# Reshaping a Nanobody Surface Against a Response Regulator Receiver Protein

The target is the response regulator receiver protein from Chthoniobacter, possibly one domain of it, and the binder is a nanobody; residues are numbered sequentially along each chain.

Target sequence: MNTNSEHGGRLKVLVVDDEPTILFTLKRILEHAGYEVHTAQSGREGWQTFQQGQWDLVTLDRSMPEMNGEEVAAEIRRVAPKTPIVLITGFTGAVVRTWLFDAILGKPFRPAELLDHLRLVLAKYAQPTQRQVA

Starting nanobody sequence: QVQLQESGGGLEQPGGSLRLSCATSGVFSILDSMGWYRQAPGKQRELVATFTPRGDTDYADFVEGRFTISRDNAKNTVYLQMNGLRPEDTAVYYCHANGRPFGASEDRDYWGQGTQVTVSS

The two are predicted to dock like this:
Amino acid sequence: MNTNSEHGGRLKVLVVDDEPTILFTLKRILEHAGYEVHTAQSGREGWQTFQQGQWDLVTLDRSMPEMNGEEVAAEIRRVAPKTPIVLITGFTGAVVRTWLFDAILGKPFRPAELLDHLRLVLAKYAQPTQRQVA
Amino acid sequence: QVQLQESGGGLEQPGGSLRLSCATSGVFSILDSMGWYRQAPGKQRELVATFTPRGDTDYADFVEGRFTISRDNAKNTVYLQMNGLRPEDTAVYYCHANGRPFGASEDRDYWGQGTQVTVSS
């Protein structure tokens, strides 16, 4: 398991989900994979926590009371448009604002699917644009 | 399942403007790129403009700053603003996406039905 400490510390992930069992499961999977994980149990708490730190990636559940995952994502895009956002949802066909998210992961998911999605999204933001300078 | 629907084509005069829209339905698990292609009579389909999730945009040389690709995340809609239209811009314009749908192990290409743009000569 890589912690990335030699390259400036572990990548920080904010995980937002109002279901405690899901939150615990996501935290365990990501910490085992070497991420520094912080959690929030509501969209409002997630948004507040996001504003108080610097984040390498955010995972959002869609269905949360008062402030849902799409609303949290919209606020993040407004202030930090380059921050990767992964939506985790049980109803992929009901997602309306798909462009708010860099990836969408359907529930139920296997740990490998979660990790692969995060790695692919993070790799896209780490690579320079591959175009020729005219 | 992902579907793309273009609109906004039509007939214009040289120097005129059109705004093409591409509404998307369905969901990518991961989106690699999205944009616009065109196909003129007797020619091969060619890239017009594209963007990536990183926010990078790329334009074909023939665009010469006249077209702008943009997106509205709240509406799942991609736009192509076309200014300074010329007769050689006459073509069918296709919305295109490359991405990974749910359950797939590989990216796939998705195309809309196309919308006709005609610029009088």

Every structure and every binding effect described here was computed; none was measured.

## S to D at position 29, D to N at position 56, F to H at position 102

All told, the variant with S to D at position 29, D to N at position 56 and F to H at position 102 was predicted to bind the target far more weakly. In the starting design, S29 in CDR1 hydrogen-bonded to the target's I104, through backbone and side chain, and to its H117. F102 in CDR3 packed against the target's T92, I104 and L105, while D56 in CDR2 had no steady contact. The variant could not be placed on the target with confidence. Histidine is more polar than phenylalanine and probably suited the greasy pocket less, though the three swaps cannot be separated. The starting design stayed the working design.

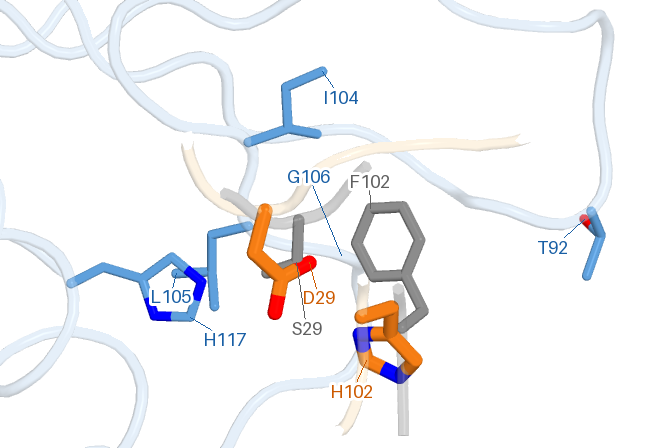
S to D at position 29 and F to H at position 102, old side chains gray and new ones orange, near target residues T92, I104, L105, G106 and H117 in blue. In every panel, a dashed line is a polar contact in that particular model; the discussion ignores those that don't recur across predictions.

## F to I at position 28, D to T at position 56

F to I at position 28 and D to T at position 56, when placed in the working design, were predicted to shift binding favorably. Neither position explains this: residue 28, in CDR1, only grazed the target's I104 before and after, and residue 56 had no steady contact either way. The changes lay elsewhere. L31 gained a backbone-to-backbone hydrogen bond with the target's D102, and P53 gained a backbone hydrogen bond to R77 and packing on F101. Some contacts from T24, N73 and N76 to the target's W99 and T98 were lost. Both swaps were carried forward.

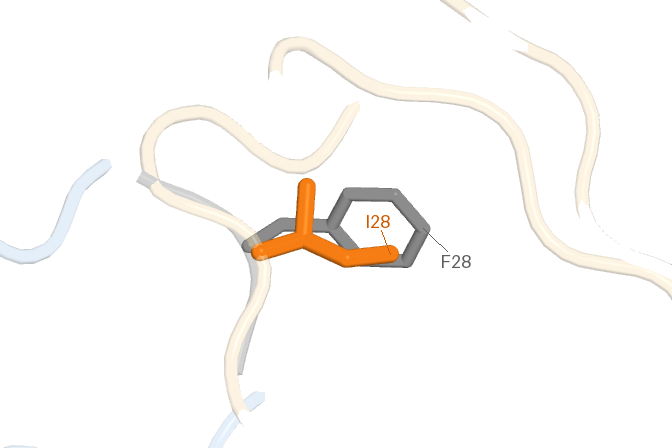
F to I at position 28, with no target residue close enough to be drawn.

## I to F at position 28, S to G at position 29, G to Y at position 103

The variant with I to F at position 28, S to G at position 29 and G to Y at position 103 was expected to show far weaker binding than the working design. S29 had been hydrogen-bonding to the target's I104 and H117; I28 touched I104 only lightly, and G103 in CDR3 had no steady contact. No trustworthy placement emerged for the variant. Glycine has no side chain with which to replace serine's hydrogen bonds, which may account for part of the drop, but not clearly for its size. The working design was unchanged.

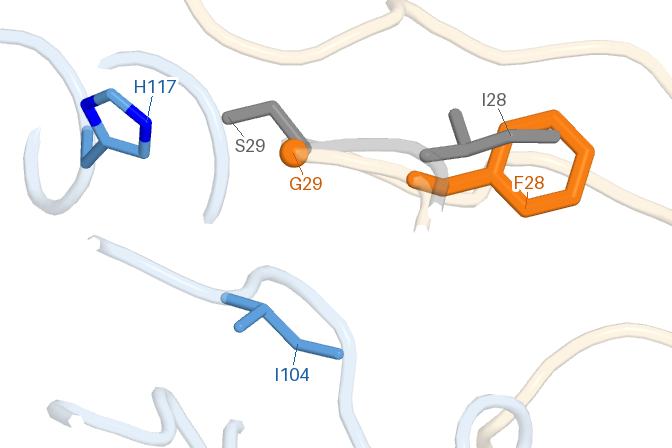
I to F at position 28 and S to G at position 29, near target residues I104 and H117.

## I to S at position 30, L to P at position 31, F to Y at position 102

With I to S at position 30, L to P at position 31 and F to Y at position 102, predicted affinity for the target decreased sharply. I30 had packed on the target's A103, H117 and L120. L31 had covered W99 and shared a backbone hydrogen bond with D102, and F102 had packed on T92 and I104. The modelled complex lost its definition altogether. Serine is small and polar, so it probably could not replace isoleucine's greasy packing; the shares of the other two swaps remain unknown. None was kept.

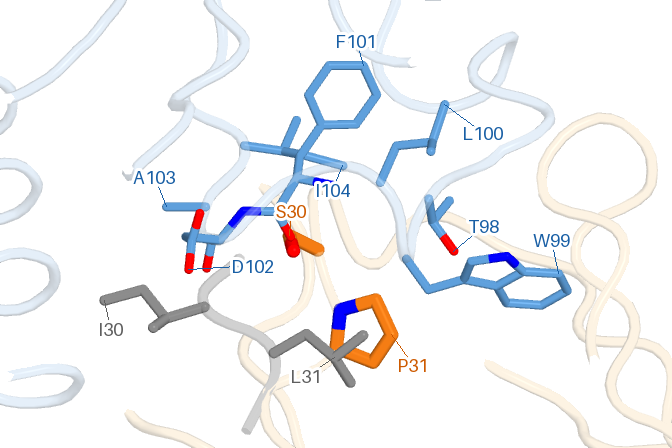
I to S at position 30 and L to P at position 31, the variant laid onto the earlier design's pose, near target residues including W99, D102, A103 and I104.

## S to G at position 29, L to I at position 31

S to G at position 29 with L to I at position 31 yielded a binder predicted to grip the target less firmly than the working design. G29 kept the backbone hydrogen bond with the target's I104 but lost the side-chain bonds to I104 and H117. I31 kept its backbone bond with D102, yet packed on T98 instead of W99. The missing serine side chain is a likely contributor, since glycine cannot form those bonds. The working design stood.

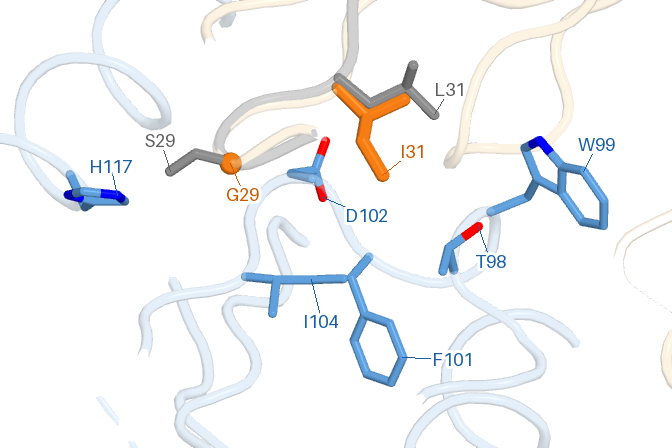
S to G at position 29 and L to I at position 31, near target residues T98, W99, D102, I104 and H117.

## L to I at position 31, M to I at position 34

All told, the variant with L to I at position 31 and M to I at position 34 was predicted to bind the target more strongly. I31 now packed on the target's W99, F101 and I104, kept its backbone bond with D102 and added a backbone hydrogen bond to K124. I34, also in CDR1, packed on W99, which M34 had merely brushed. T24 and V27 gained contacts too, while F51 and R71 let go of W99. Two greasy side chains on a largely greasy patch plausibly explain the gain, though it belongs to the pair. Both swaps joined the working design.

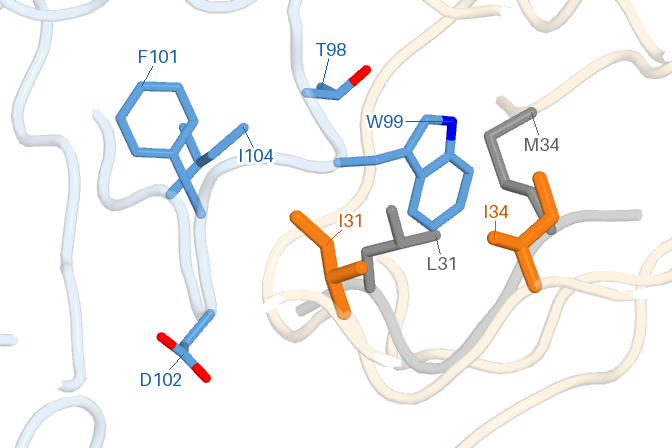
L to I at position 31 and M to I at position 34, near target residues T98, W99, F101, D102 and I104.

## R to K at position 54, A to P at position 97

R to K at position 54 and A to P at position 97, when placed in the working design, were predicted to shift binding very unfavorably. R54 in CDR2 had formed a salt bridge with the target's D102, hydrogen-bonded to the backbone of V121 and packed along K82 and P84. A97 in CDR3 had scarcely met W99. The variant's pose could not be settled. Lysine keeps the positive charge but has fewer hydrogen-bonding groups, so it may not manage all of arginine's roles; the proline's share is unresolved. Neither swap was kept.

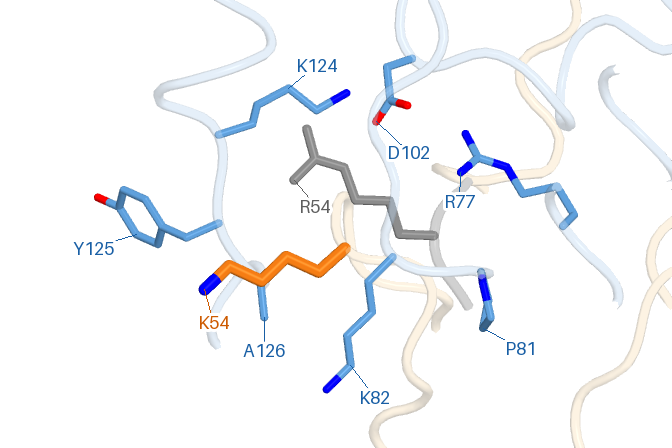
R to K at position 54, the variant laid onto the earlier design's pose, near target residues including K82, D102, K124 and Y125.

## P to Q at position 53, N to F at position 98, F to S at position 102

The variant with P to Q at position 53, N to F at position 98 and F to S at position 102 was expected to show much weaker binding than the working design. P53 had packed on the target's F101 and D102, with a backbone hydrogen bond to R77. F102 had packed on T92 and I104, while N98 had no steady contact. The model offered no dependable interface for the variant. Serine, small and polar, probably left the F102 site poorly filled, but the other swaps may have mattered as well. The working design remained.

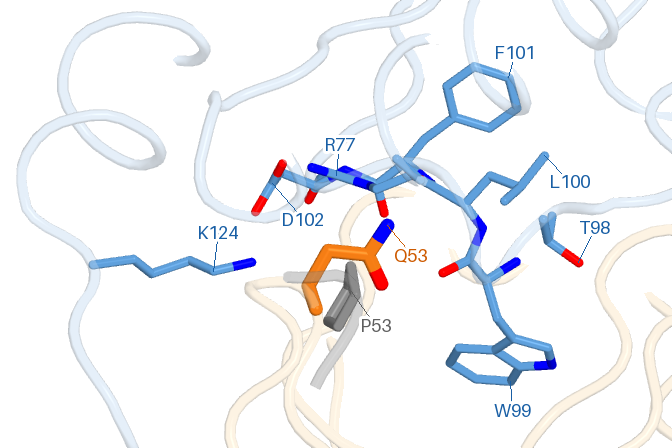
P to Q at position 53, the variant laid onto the earlier design's pose, near target residues including R77, W99, F101 and D102.

## V to I at position 27, I to L at position 31, D to N at position 58

With V to I at position 27, I to L at position 31 and D to N at position 58, predicted affinity for the target decreased sharply. I27 kept the target's I104 but exchanged T92 and T98 for F91. L31 kept W99 and the D102 backbone bond, losing F101, I104 and the backbone bond to K124. D58's faint touch on T129 vanished, and F102 lost both T92 and I104. The new side chains were just as greasy, so shape rather than polarity may be at issue at positions 27 and 31. All three swaps were dropped.

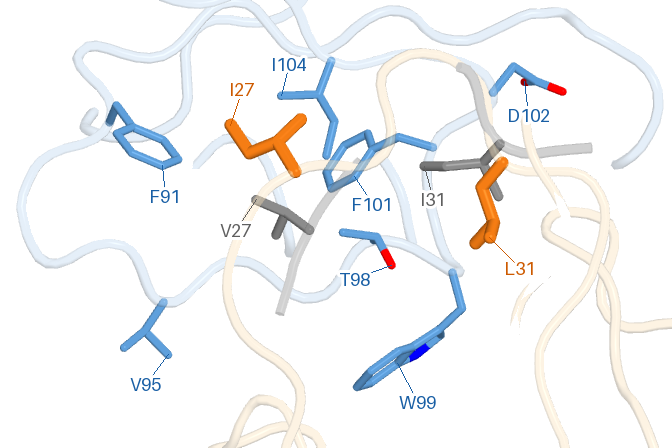
V to I at position 27 and I to L at position 31, near target residues F91, T98, W99, F101, D102 and I104.

## I to F at position 28, N to R at position 98, R to E at position 108

I to F at position 28, N to R at position 98 and R to E at position 108 yielded a binder predicted to grip the target more firmly than the working design. F28 packed on the target's W99, where I28 had only skimmed I104. Positions 98 and 108, both in CDR3, had no steady contact before or after. I31 also gained packing on D102, and R45 a backbone-to-backbone hydrogen bond with V133. Aromatic packing on the tryptophan may have helped, but the gain cannot be assigned to one swap. All three were carried forward, which returned position 28 to its starting residue.

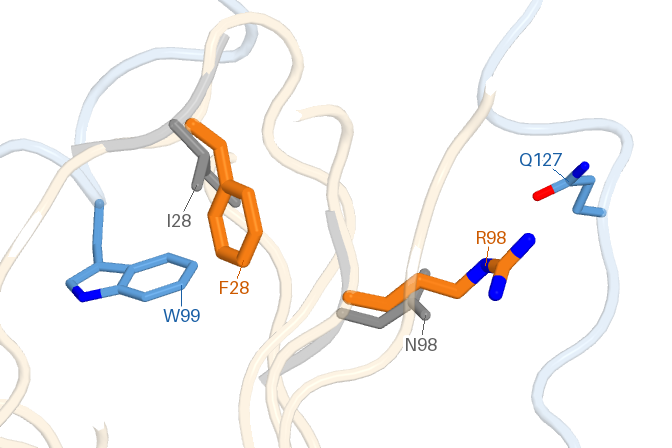
I to F at position 28 and N to R at position 98, near target residues W99 and Q127.

## S to G at position 29, G to Y at position 103

All told, the variant with S to G at position 29 and G to Y at position 103 was predicted to bind the target more weakly. G29 kept only the backbone bond with the target's I104, and Y103 made no steady contact. Nearby, V27 lost T98, and N76 lost its hydrogen bond to T98 and its packing on W99. The absent serine side chain probably contributed, while the tyrosine offered no visible compensation. The working design was retained.

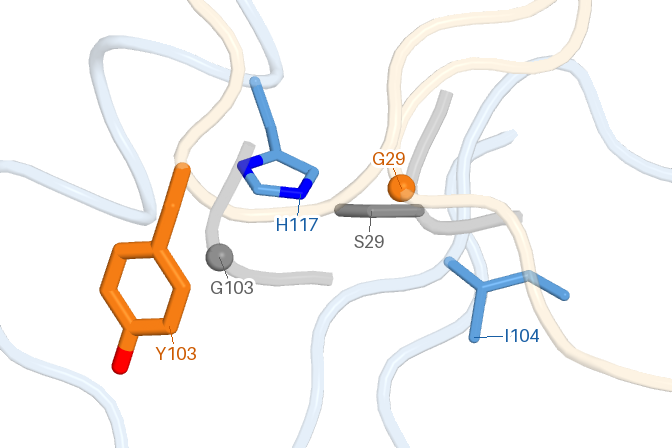
S to G at position 29 and G to Y at position 103, near target residues I104 and H117.

## S to G at position 29, S to T at position 33, F to L at position 102

S to G at position 29, S to T at position 33 and F to L at position 102, when placed in the working design, were predicted to shift binding unfavorably. G29 again lost the side-chain bonds to the target's I104 and H117. L102 held T92 but not I104, and residue 33 went from a light touch on W99 to one on T129. Leucine is greasy but not aromatic, and may cover less of this site than phenylalanine. No swap was kept.

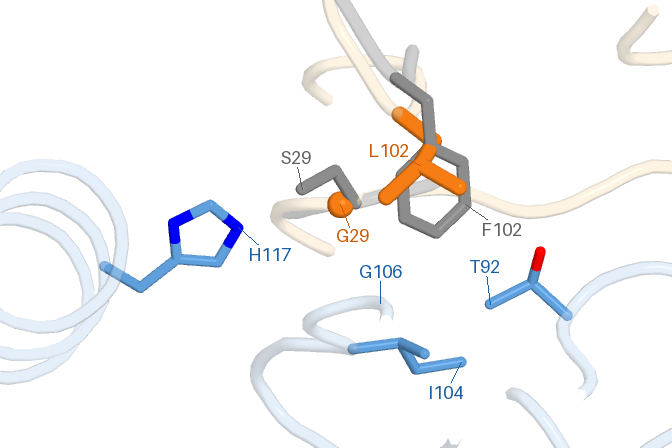
S to G at position 29 and F to L at position 102, near target residues T92, I104, G106 and H117.

## T to D at position 52, G to Y at position 103

The variant with T to D at position 52 and G to Y at position 103 was expected to show weaker binding than the working design. D52 in CDR2 gained packing on the target's Y125, and Y103 again found no steady partner. Away from both, Y37 lost its hydrogen bond to the backbone of Q130 and its packing on V133, and R45 lost its backbone bond with V133. Those losses match the decline, but the contacts do not show how the swaps caused them. The working design was kept.

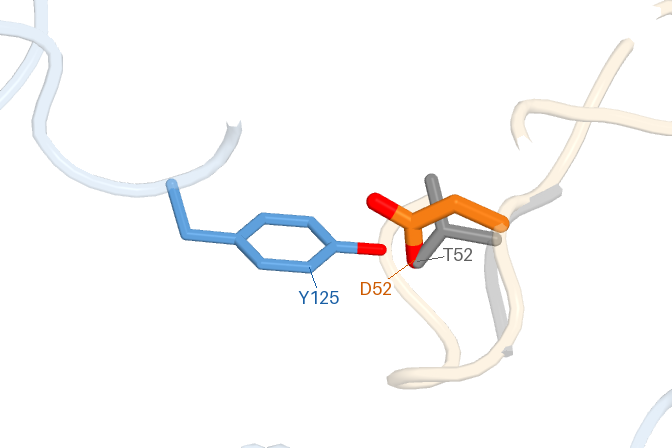
T to D at position 52, near target residue Y125.

## G to V at position 99, F to L at position 102, G to Y at position 103

With G to V at position 99, F to L at position 102 and G to Y at position 103, predicted affinity for the target decreased sharply. V99 and Y103 made no steady contact, and L102 lost the target's I104 while holding T92. The CDR1 contacts shifted too: F28 moved from W99 to T98, V27 left I104, and S29 lost its side-chain bond to the I104 backbone. Valine is bulkier than glycine and may have disturbed the loop, though this design does not isolate it. The swaps were set aside.

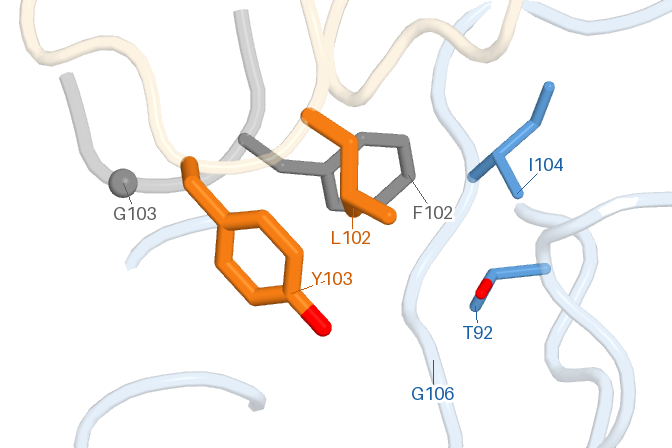
F to L at position 102 and G to Y at position 103, near target residues T92, I104 and G106.

## S to G at position 29, F to L at position 102, G to Y at position 103

S to G at position 29, F to L at position 102 and G to Y at position 103 yielded a binder predicted to grip the target less firmly than the working design. G29 retained only its backbone bond with the target's I104, and L102 barely reached T92 and I104. V27 lost T98, P53 lost D102 and N76 lost W99. Fewer hydrogen bonds and thinner greasy packing together plausibly explain the decline. The working design did not change.

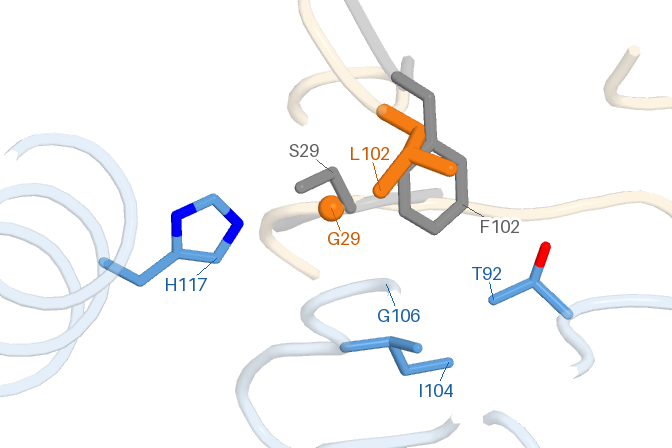
S to G at position 29 and F to L at position 102, near target residues T92, I104, G106 and H117.

## S to G at position 29, F to L at position 102

All told, the variant with S to G at position 29 and F to L at position 102 was predicted to bind the target more weakly. Here position 103 kept its glycine, yet L102 made no steady contact at all, and G29 again had only the backbone bond with the target's I104. V27 lost T98 and N76 lost W99. The loss of serine's hydrogen bonds and phenylalanine's packing is consistent with the result, without showing which counted more. Neither swap was kept.

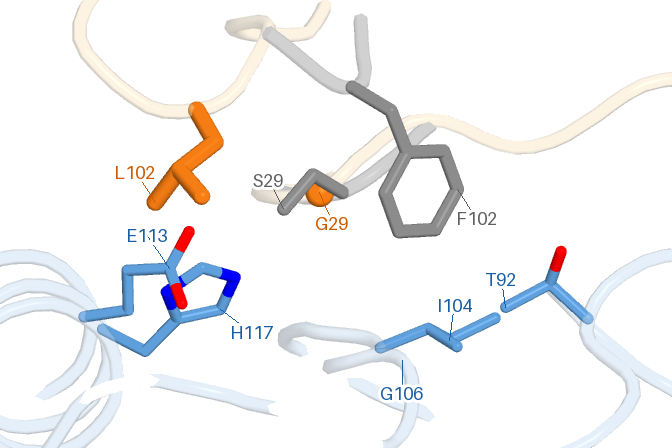
S to G at position 29 and F to L at position 102, near target residues T92, I104, G106, E113 and H117.

## I to M at position 30, F to Y at position 51, R to K at position 100

I to M at position 30, F to Y at position 51 and R to K at position 100, when placed in the working design, were predicted to shift binding very unfavorably. M30 kept the target's L120 but traded H117 and K124 for A103 and V121. Position 51 had no steady contact either way, and K100 lost a faint touch on L120. S29 lost its side-chain bond to the I104 backbone, and I31 lost F101 and D102. Methionine is greasy but more flexible than isoleucine, which may have unsettled this stretch of CDR1. The working design stayed as it was.

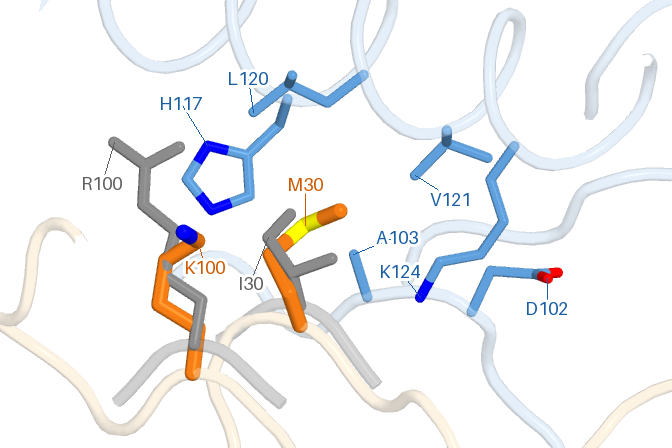
I to M at position 30 and R to K at position 100, near target residues A103, H117, L120, V121 and K124.

## The best design and what this target wants

The best predicted design was the one that brought in F28, R98 and E108. Relative to the start, it carries I31, I34, T56, R98 and E108, and its predicted binding is far stronger.

Final nanobody sequence: QVQLQESGGGLEQPGGSLRLSCATSGVFSIIDSIGWYRQAPGKQRELVATFTPRGTTDYADFVEGRFTISRDNAKNTVYLQMNGLRPEDTAVYYCHARGRPFGASEDEDYWGQGTQVTVSS

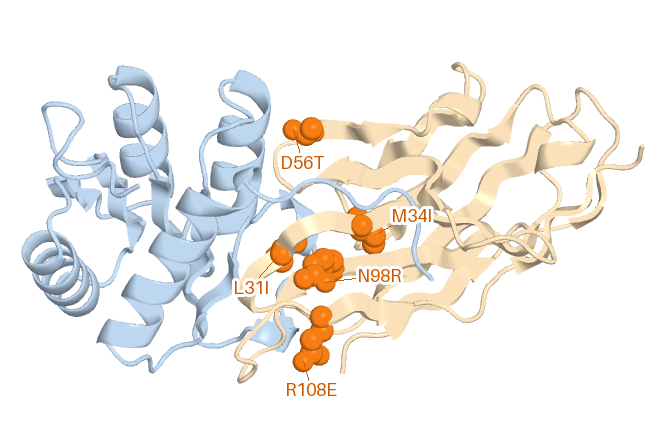
The whole final complex, target pale blue and binder pale orange, with side chains that differ from the start shown as orange spheres.

The predictions favor a greasy CDR1 surface over the target's W99, I104 and L120, with isoleucine at binder positions 30, 31 and 34 and valine at 27. Leucine at 31 appeared in a much weaker design, but isoleucine there did not rescue one lacking S29. Position 28 is less settled, since isoleucine and phenylalanine each arrived in a favorable combination.

Position 29 wants a small side chain that can hydrogen-bond to I104 and H117. Every design with glycine there was predicted weaker, as was the one with aspartate, though always alongside other swaps. Position 102 favors phenylalanine against T92 and I104; histidine, tyrosine, serine and leucine all appeared in weaker designs, again never alone.

In CDR2, arginine at 54 suits the acidic D102, and P53 adds packing beside it. The final model also pairs the binder's D32 and D107 with the target's K124, and D58 with R131, so acidic side chains look well placed there, although only D58 was ever changed.

What to avoid, on these predictions, is polar or poorly fitting replacements in the greasy patch, the loss of serine at 29, and added bulk at glycines 99 and 103. Tyrosine at 103 never made a steady contact in a confident model, and valine at 99 was tried only once, in company.